Q: The target is the HTH-type transcriptional regulator MtrR from Actinomycetes: MTIAHVMSACDMTTITGMVRWEPGAGGRLREAALELYVERGYEQTTVAEIAQRAGVTARTFFRHFADKREVLFAGSQELQDGLAQAVRAAPPATGALGAVEAALEVAAEWLGRDHPHSRQRQSVVEANPELRERELIKMARIGAALAEGLRRRGVPDPEATLAAEVGIVTLRVAFGQWVSRPEPSDLGALMRETLSALRAVTAR

The starting binder is a nanobody, numbered sequentially along its chain: EVQLVESGGGLVQAGGSLGLSCSASGLGSNVISIGWYRQAPGKQREFVARIILGVLTKYADTVKGRFTISRDNAKNTVYLQMNSLKPEDTAVYYCSSRDIYGDTYWGQGTLVTVSS

How does it sit?

A: All three binding loops meet a largely helical surface. In CDR1, Ser29 hydrogen-bonds to target Arg113, and Ile32 lies against target Glu78 and Trp110. In CDR2, Leu53, Val55 and Leu56 gather around target Val106. In CDR3, Ile100 meets target Ala74 and Trp110, Tyr101 nestles among target Gly26, Gly27, Arg30, Phe65 and Ala74, and Asp103 hydrogen-bonds to target His64. These structures and all the binding effects, however plausible, are predictions rather than measurements. Each mutant is built on the incumbent, the best design so far, and compared with it.

Q: Consider Ile32Thr/Leu56Ile. Does it raise, lower or preserve predicted binding?

A: It lowers it, and the mutant has no reliable placement. Threonine puts a smaller, polar group where Ile32 meets target Trp110. Isoleucine branches closer to the backbone than Leu56, which rests against target Gly82, Ala86 and Val106. Either could spoil the fit.

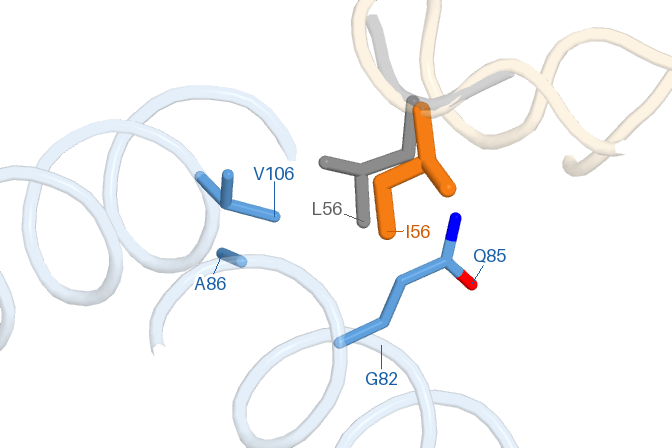
Leu56Ile overlaid on the earlier pose near target Gly82, Ala86 and Val106, with the old side chain gray, the new one orange and target residues blue. The close-ups each come from a single predicted structure, whose polar contacts are dashed; the description keeps to bonds found in a majority of the models.

Q: True or false: Ile32Leu/Arg50Asn would boost predicted affinity.

A: True, and it becomes the incumbent. Leu32 keeps target Glu78 but leaves Trp110, while CDR2 position 50 makes no lasting contact with either side chain. The binder resettles, gaining a hydrogen bond from Ser29 to target Asp114 and losing one from the Thr57 backbone to target Gln85. Neither replacement can be credited alone.

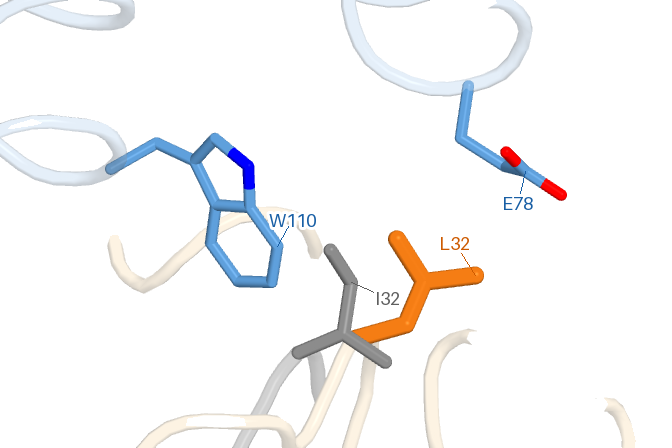
Ile32Leu beside target Glu78 and Trp110.

Q: Relative to the incumbent, would Asp103Gly be expected to raise or lower binding?

A: Lower it sharply, most likely, with no dependable pose. Asp103 now only brushes target Gly24, Ala25, Gly26 and His64, so contacts alone hardly explain the loss. Glycine may make CDR3 too flexible.

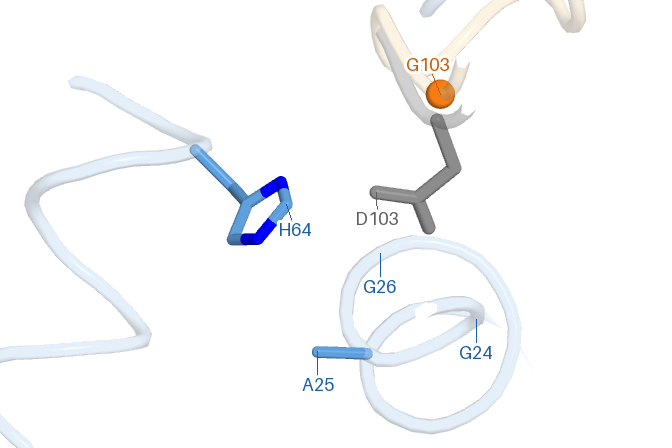
Asp103Gly near target Gly24, Ala25, Gly26 and His64.

Q: For predicted binding, is Leu56Trp an upgrade or a downgrade?

A: A large downgrade, and its position on the target is uncertain. Leu56 fits against target Gly82 and Val106. A helix glycine leaves a shallow hollow, which probably takes a leucine more readily than a broad, rigid indole.

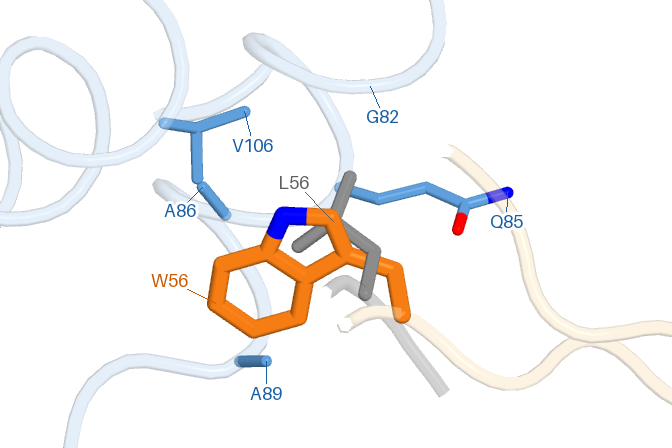
Leu56Trp beside target Gly82, Gln85, Ala86 and Val106.

Q: In the computational model, does Gly54Glu tighten or loosen the complex?

A: It loosens it greatly, leaving no convincing pose. Gly54, in CDR2, grazes target Glu109. Glutamate could bring like charges together, and the loop may also need glycine's backbone freedom.

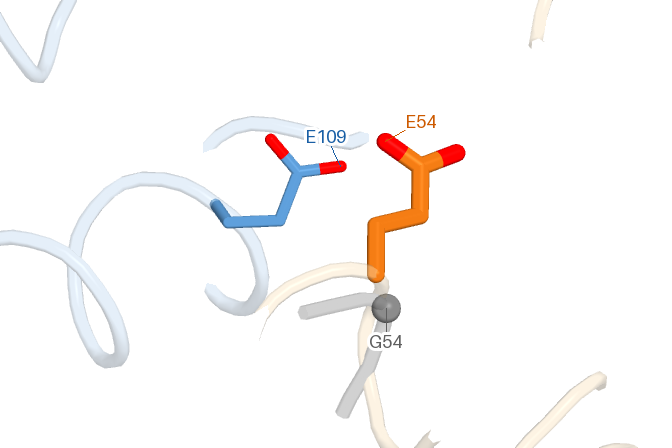
Gly54Glu overlaid on the earlier pose near target Glu109.

Q: Consider Ile34Leu/Thr104Pro. What happens to predicted binding?

A: It falls. Neither position 34 in CDR1 nor 104 in CDR3 holds the target before or after, so the effect seems indirect. As the binder moves, Leu32 reaches target Trp110 and Asp103 bonds to the backbone of target Gly26. However, Ser29 loses its hydrogen bonds to target Arg113 and Asp114, and Val55 leaves target Glu109.

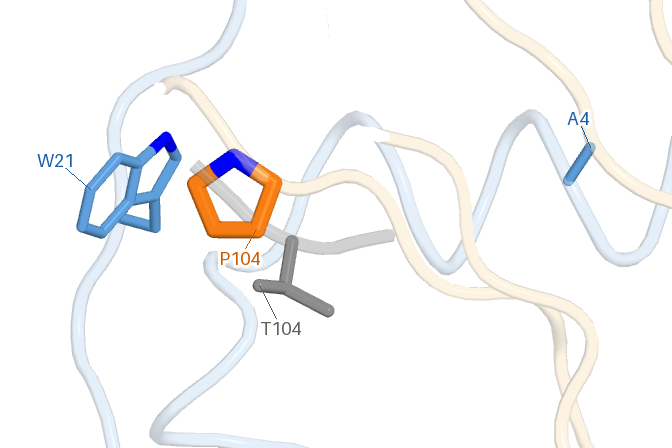
Thr104Pro near target Ala4 and Trp21.

Q: True or false: Asn30Gln/Leu53Arg would boost predicted affinity.

A: False; it drops steeply, and no trustworthy pose emerges. Arginine brings a charge to the greasy patch of target Leu79, Val106 and Trp110 that Leu53 covers. The longer glutamine may also upset the hydrogen bond from Asn30, in CDR1, to target Arg30. Their shares cannot be separated.

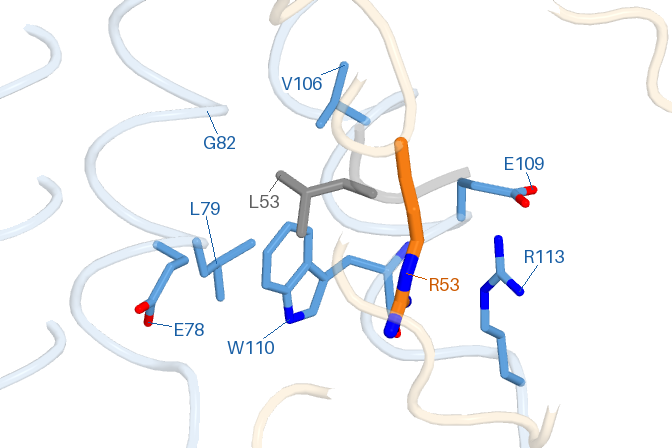
Leu53Arg among target Leu79, Val106, Trp110 and Arg113.

Q: Would Leu56Val be expected to raise or lower binding against the incumbent?

A: Lower it, most likely. The shorter valine keeps target Gly82 and meets Gln85 but no longer reaches Val106. The binder shifts, adding contacts through Leu32 and Asp103, while Ser29, Val55 and Ile100 let go of target Asp114, Glu109 and Ala74, respectively. Leucine's reach appears to matter.

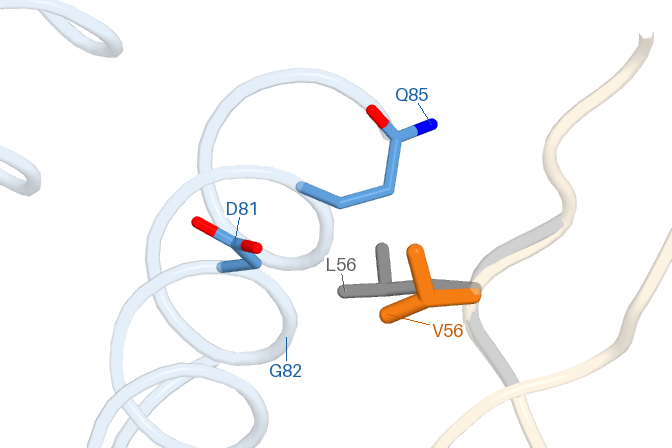
Leu56Val, with the old binder overlaid on the new pose, near target Asp81, Gly82 and Gln85.

Q: Is Tyr105Glu a predicted upgrade or downgrade?

A: A severe downgrade, with no settled placement. Tyr105, in CDR3, only skims target Ser8 and Gly24, which explains little. Its ring may support the loop in a way that a flexible, charged side chain cannot.

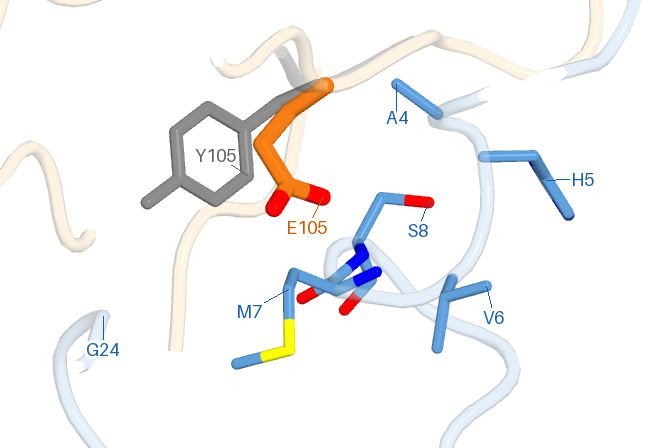
Tyr105Glu overlaid on the earlier pose near target Met7, Ser8 and Gly24.

Q: Does Leu32Met/Gly54Asp tighten or loosen the modelled complex?

A: It loosens it, and the arrangement is uncertain. Methionine is more flexible than the leucine lying against target Glu78, and aspartate again puts an acid near target Glu109. The latter echoes Gly54Glu, though methionine may contribute.

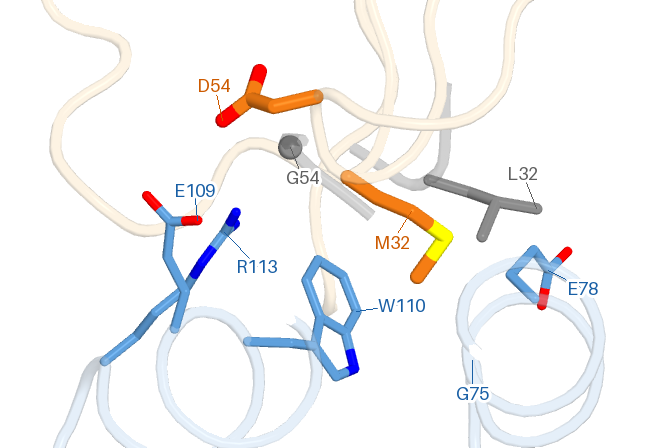
Leu32Met/Gly54Asp near target Glu78, Glu109 and Trp110.

Q: Consider Thr104Pro alone. Does it raise, lower or preserve predicted binding?

A: It raises it, giving a new incumbent. Where threonine makes no lasting contact, proline rests against target Trp21, and an adjusted pose lets Asn30 hydrogen-bond to target Arg113. Proline suits aromatic faces and may also stiffen CDR3. The earlier paired loss therefore points to Ile34Leu, at least in that combination.

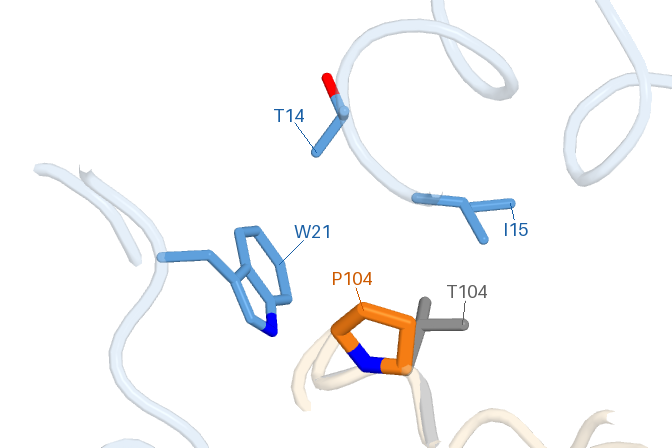
Thr104Pro, with the old binder overlaid on the new pose, near target Thr14, Ile15 and Trp21.

Q: True or false: Asn30Leu/Leu56Arg would boost predicted affinity.

A: False; it falls heavily, without a credible pose. Leucine cannot make Asn30's side-chain hydrogen bonds to target Arg30 and Arg113. Arginine is long and charged where Leu56 fits against target Gly82, Ala86 and Val106. Either mismatch might suffice.

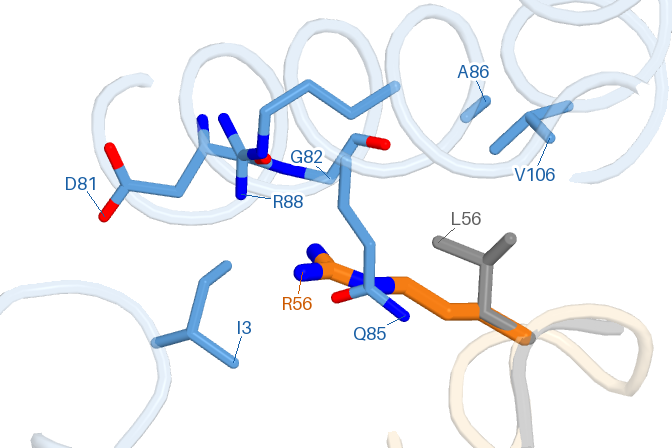
Leu56Arg overlaid on the earlier pose near target Gly82, Ala86 and Val106.

Q: Relative to the incumbent, which way would Gly28Asp/Gly54Ala be expected to move binding?

A: Down, most likely. Position 28 in CDR1 stays clear of the target, and Ala54 grazes target Glu109 much as glycine does. The binder slides, bringing Asp103 against target Gly24 and taking Val55 off Glu109. With even alanine in a losing mutant, position 54 may need glycine's flexibility, though Asp28 could be responsible.

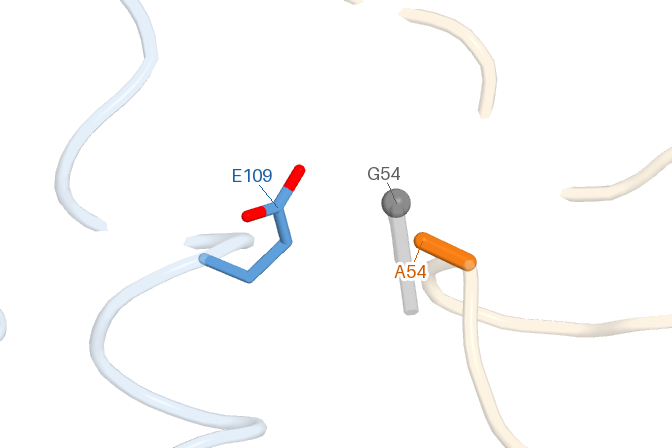
Gly54Ala beside target Glu109.

Q: For predicted binding, is Gly102Arg an upgrade or a downgrade?

A: A large downgrade. Gly102, in CDR3, has no regular partner, whereas arginine forms a salt bridge with target Glu78. The binder repositions and gains contacts through Leu32, Ile52 and Val55, but Ser29 loses its backbone bond to target Arg113, Leu53 leaves target Val106, and Val55 leaves target Glu109. The salt bridge apparently costs more in fit than it returns.

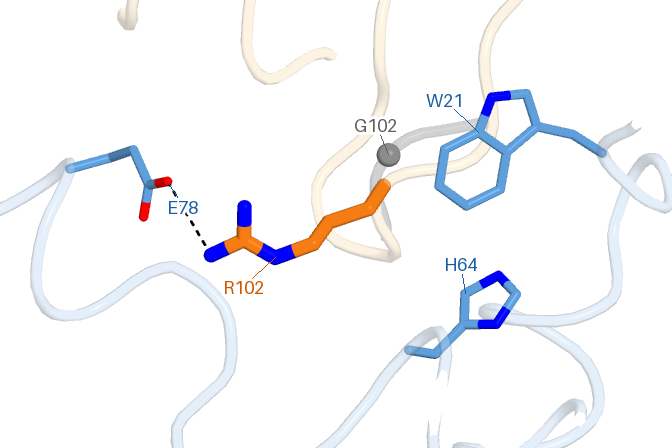
Gly102Arg near target Trp21, His64 and Glu78.

Q: In the model, does Tyr101Phe tighten or loosen the complex?

A: It tightens it, and this mutant takes over as incumbent. The ring keeps target Gly26, Gly27, Arg30, Phe65 and Ala74, while the hydrogen bond to Arg30 disappears. Asn30 also loses target Arg113, and Pro104 loses target Trp21. These losses do not explain a gain; perhaps the hydroxyl costs more to bury than its bond repays.

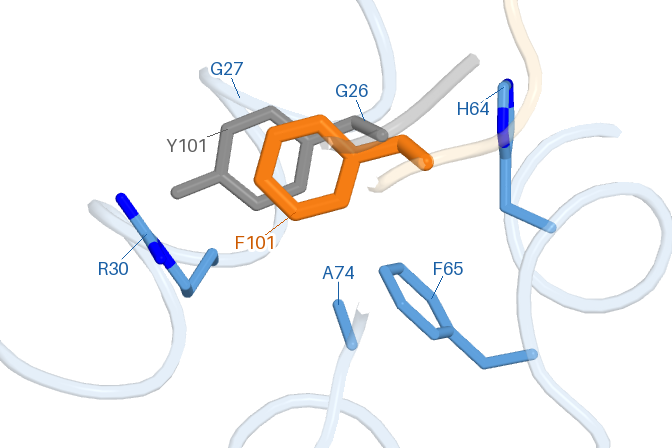
Tyr101Phe among target Gly26, Gly27, Arg30, Phe65 and Ala74.

Q: Consider Leu32His/Ile100Phe. How does predicted binding respond?

A: It drops sharply, and the binder cannot be placed reliably. Leu32 lies against target Glu78, and Ile100 against target Ala74 and Trp110. Two rigid rings replacing these aliphatic side chains may crowd that region, but neither is tested alone.

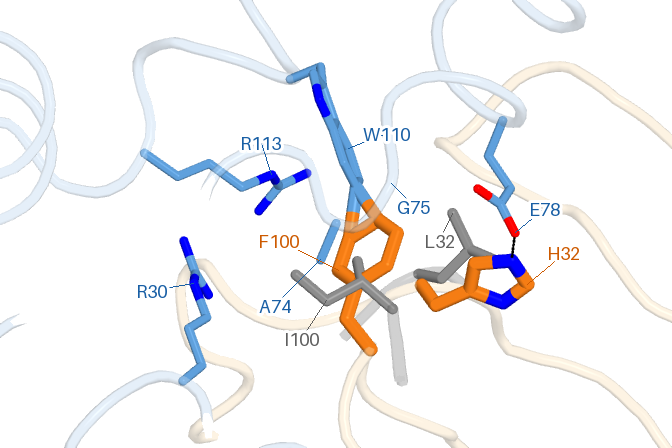
Leu32His/Ile100Phe near target Ala74, Glu78 and Trp110.

Q: True or false: Leu32Ile/Phe101Tyr would boost predicted affinity.

A: False; it goes down a long way. Both starting residues return, and so do their contacts: Ile32 adds target Trp110 to Glu78, and Tyr101 hydrogen-bonds to target Arg30. The contacts do not account for the drop, but it agrees with the earlier preference for phenylalanine and hints that leucine suits position 32.

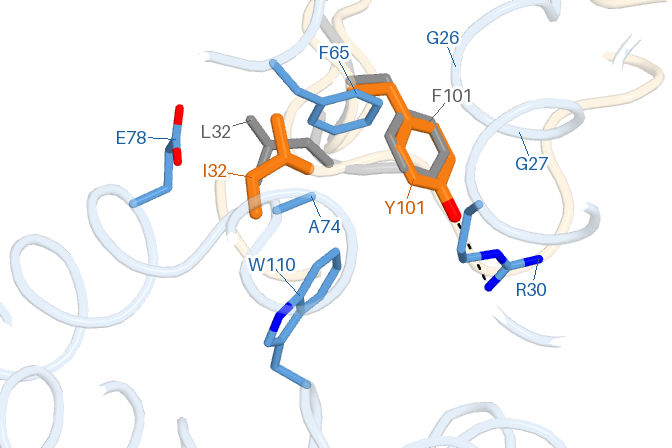
Leu32Ile/Phe101Tyr near target Arg30, Phe65, Glu78 and Trp110.

Q: Would Asn30Phe/Leu32His be expected to raise or lower binding relative to the incumbent?

A: Lower it greatly, most likely. Phe30 merely brushes target Arg30, to which asparagine hydrogen-bonds. His32 keeps leucine's contact with target Glu78, and Leu56 adds target Gln85. The lost bond is a plausible cause, though histidine appears in another heavy loss too.

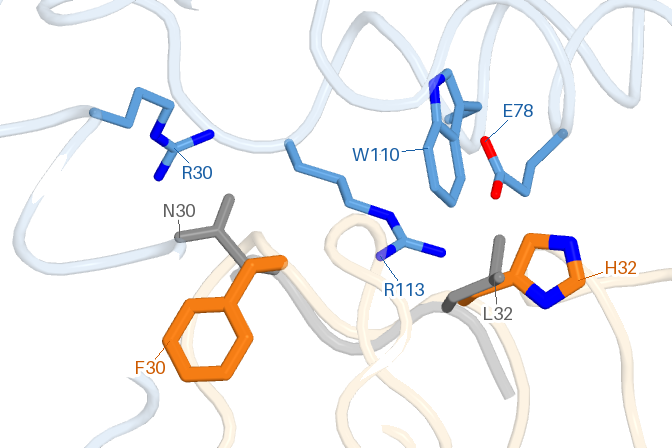
Asn30Phe/Leu32His near target Arg30, Glu78, Trp110 and Arg113.

Q: Which design comes out best overall?

A: The one carrying Ile32Leu/Arg50Asn/Tyr101Phe/Thr104Pro. It is predicted to bind far better than the start, with moderate confidence in its interface.

Its sequence is: EVQLVESGGGLVQAGGSLGLSCSASGLGSNVLSIGWYRQAPGKQREFVANIILGVLTKYADTVKGRFTISRDNAKNTVYLQMNSLKPEDTAVYYCSSRDIFGDPYWGQGTLVTVSS

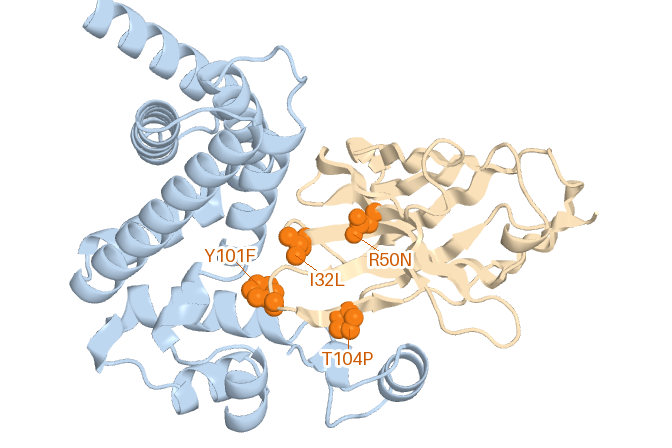
The whole final complex, with the target pale blue, the binder pale orange and side chains that differ from the start as orange spheres.

Q: What does this target want from a binder?

A: The predictions favor moderately sized hydrophobic side chains on its helices: Leu53, Val55 and Leu56 around target Val106, Leu32 against target Glu78, and Ile100 against target Ala74 and Trp110. They prefer phenylalanine to tyrosine at binder position 101, beside target Phe65. Small polar residues suit CDR1, with Ser29 bonding to target Arg113 and Asp114, and Asn30 to target Arg30. They also favor Pro104 and keeping Gly54, Gly102, Asp103 and Tyr105, some perhaps for loop shape.

They disfavor larger, smaller or charged replacements for Leu56, acids near target Glu109, and, less certainly, charge at binder position 53 or rings at 30, 32 and 100. An added hydrogen bond or salt bridge is no assurance of better predicted binding, especially when it displaces the existing fit.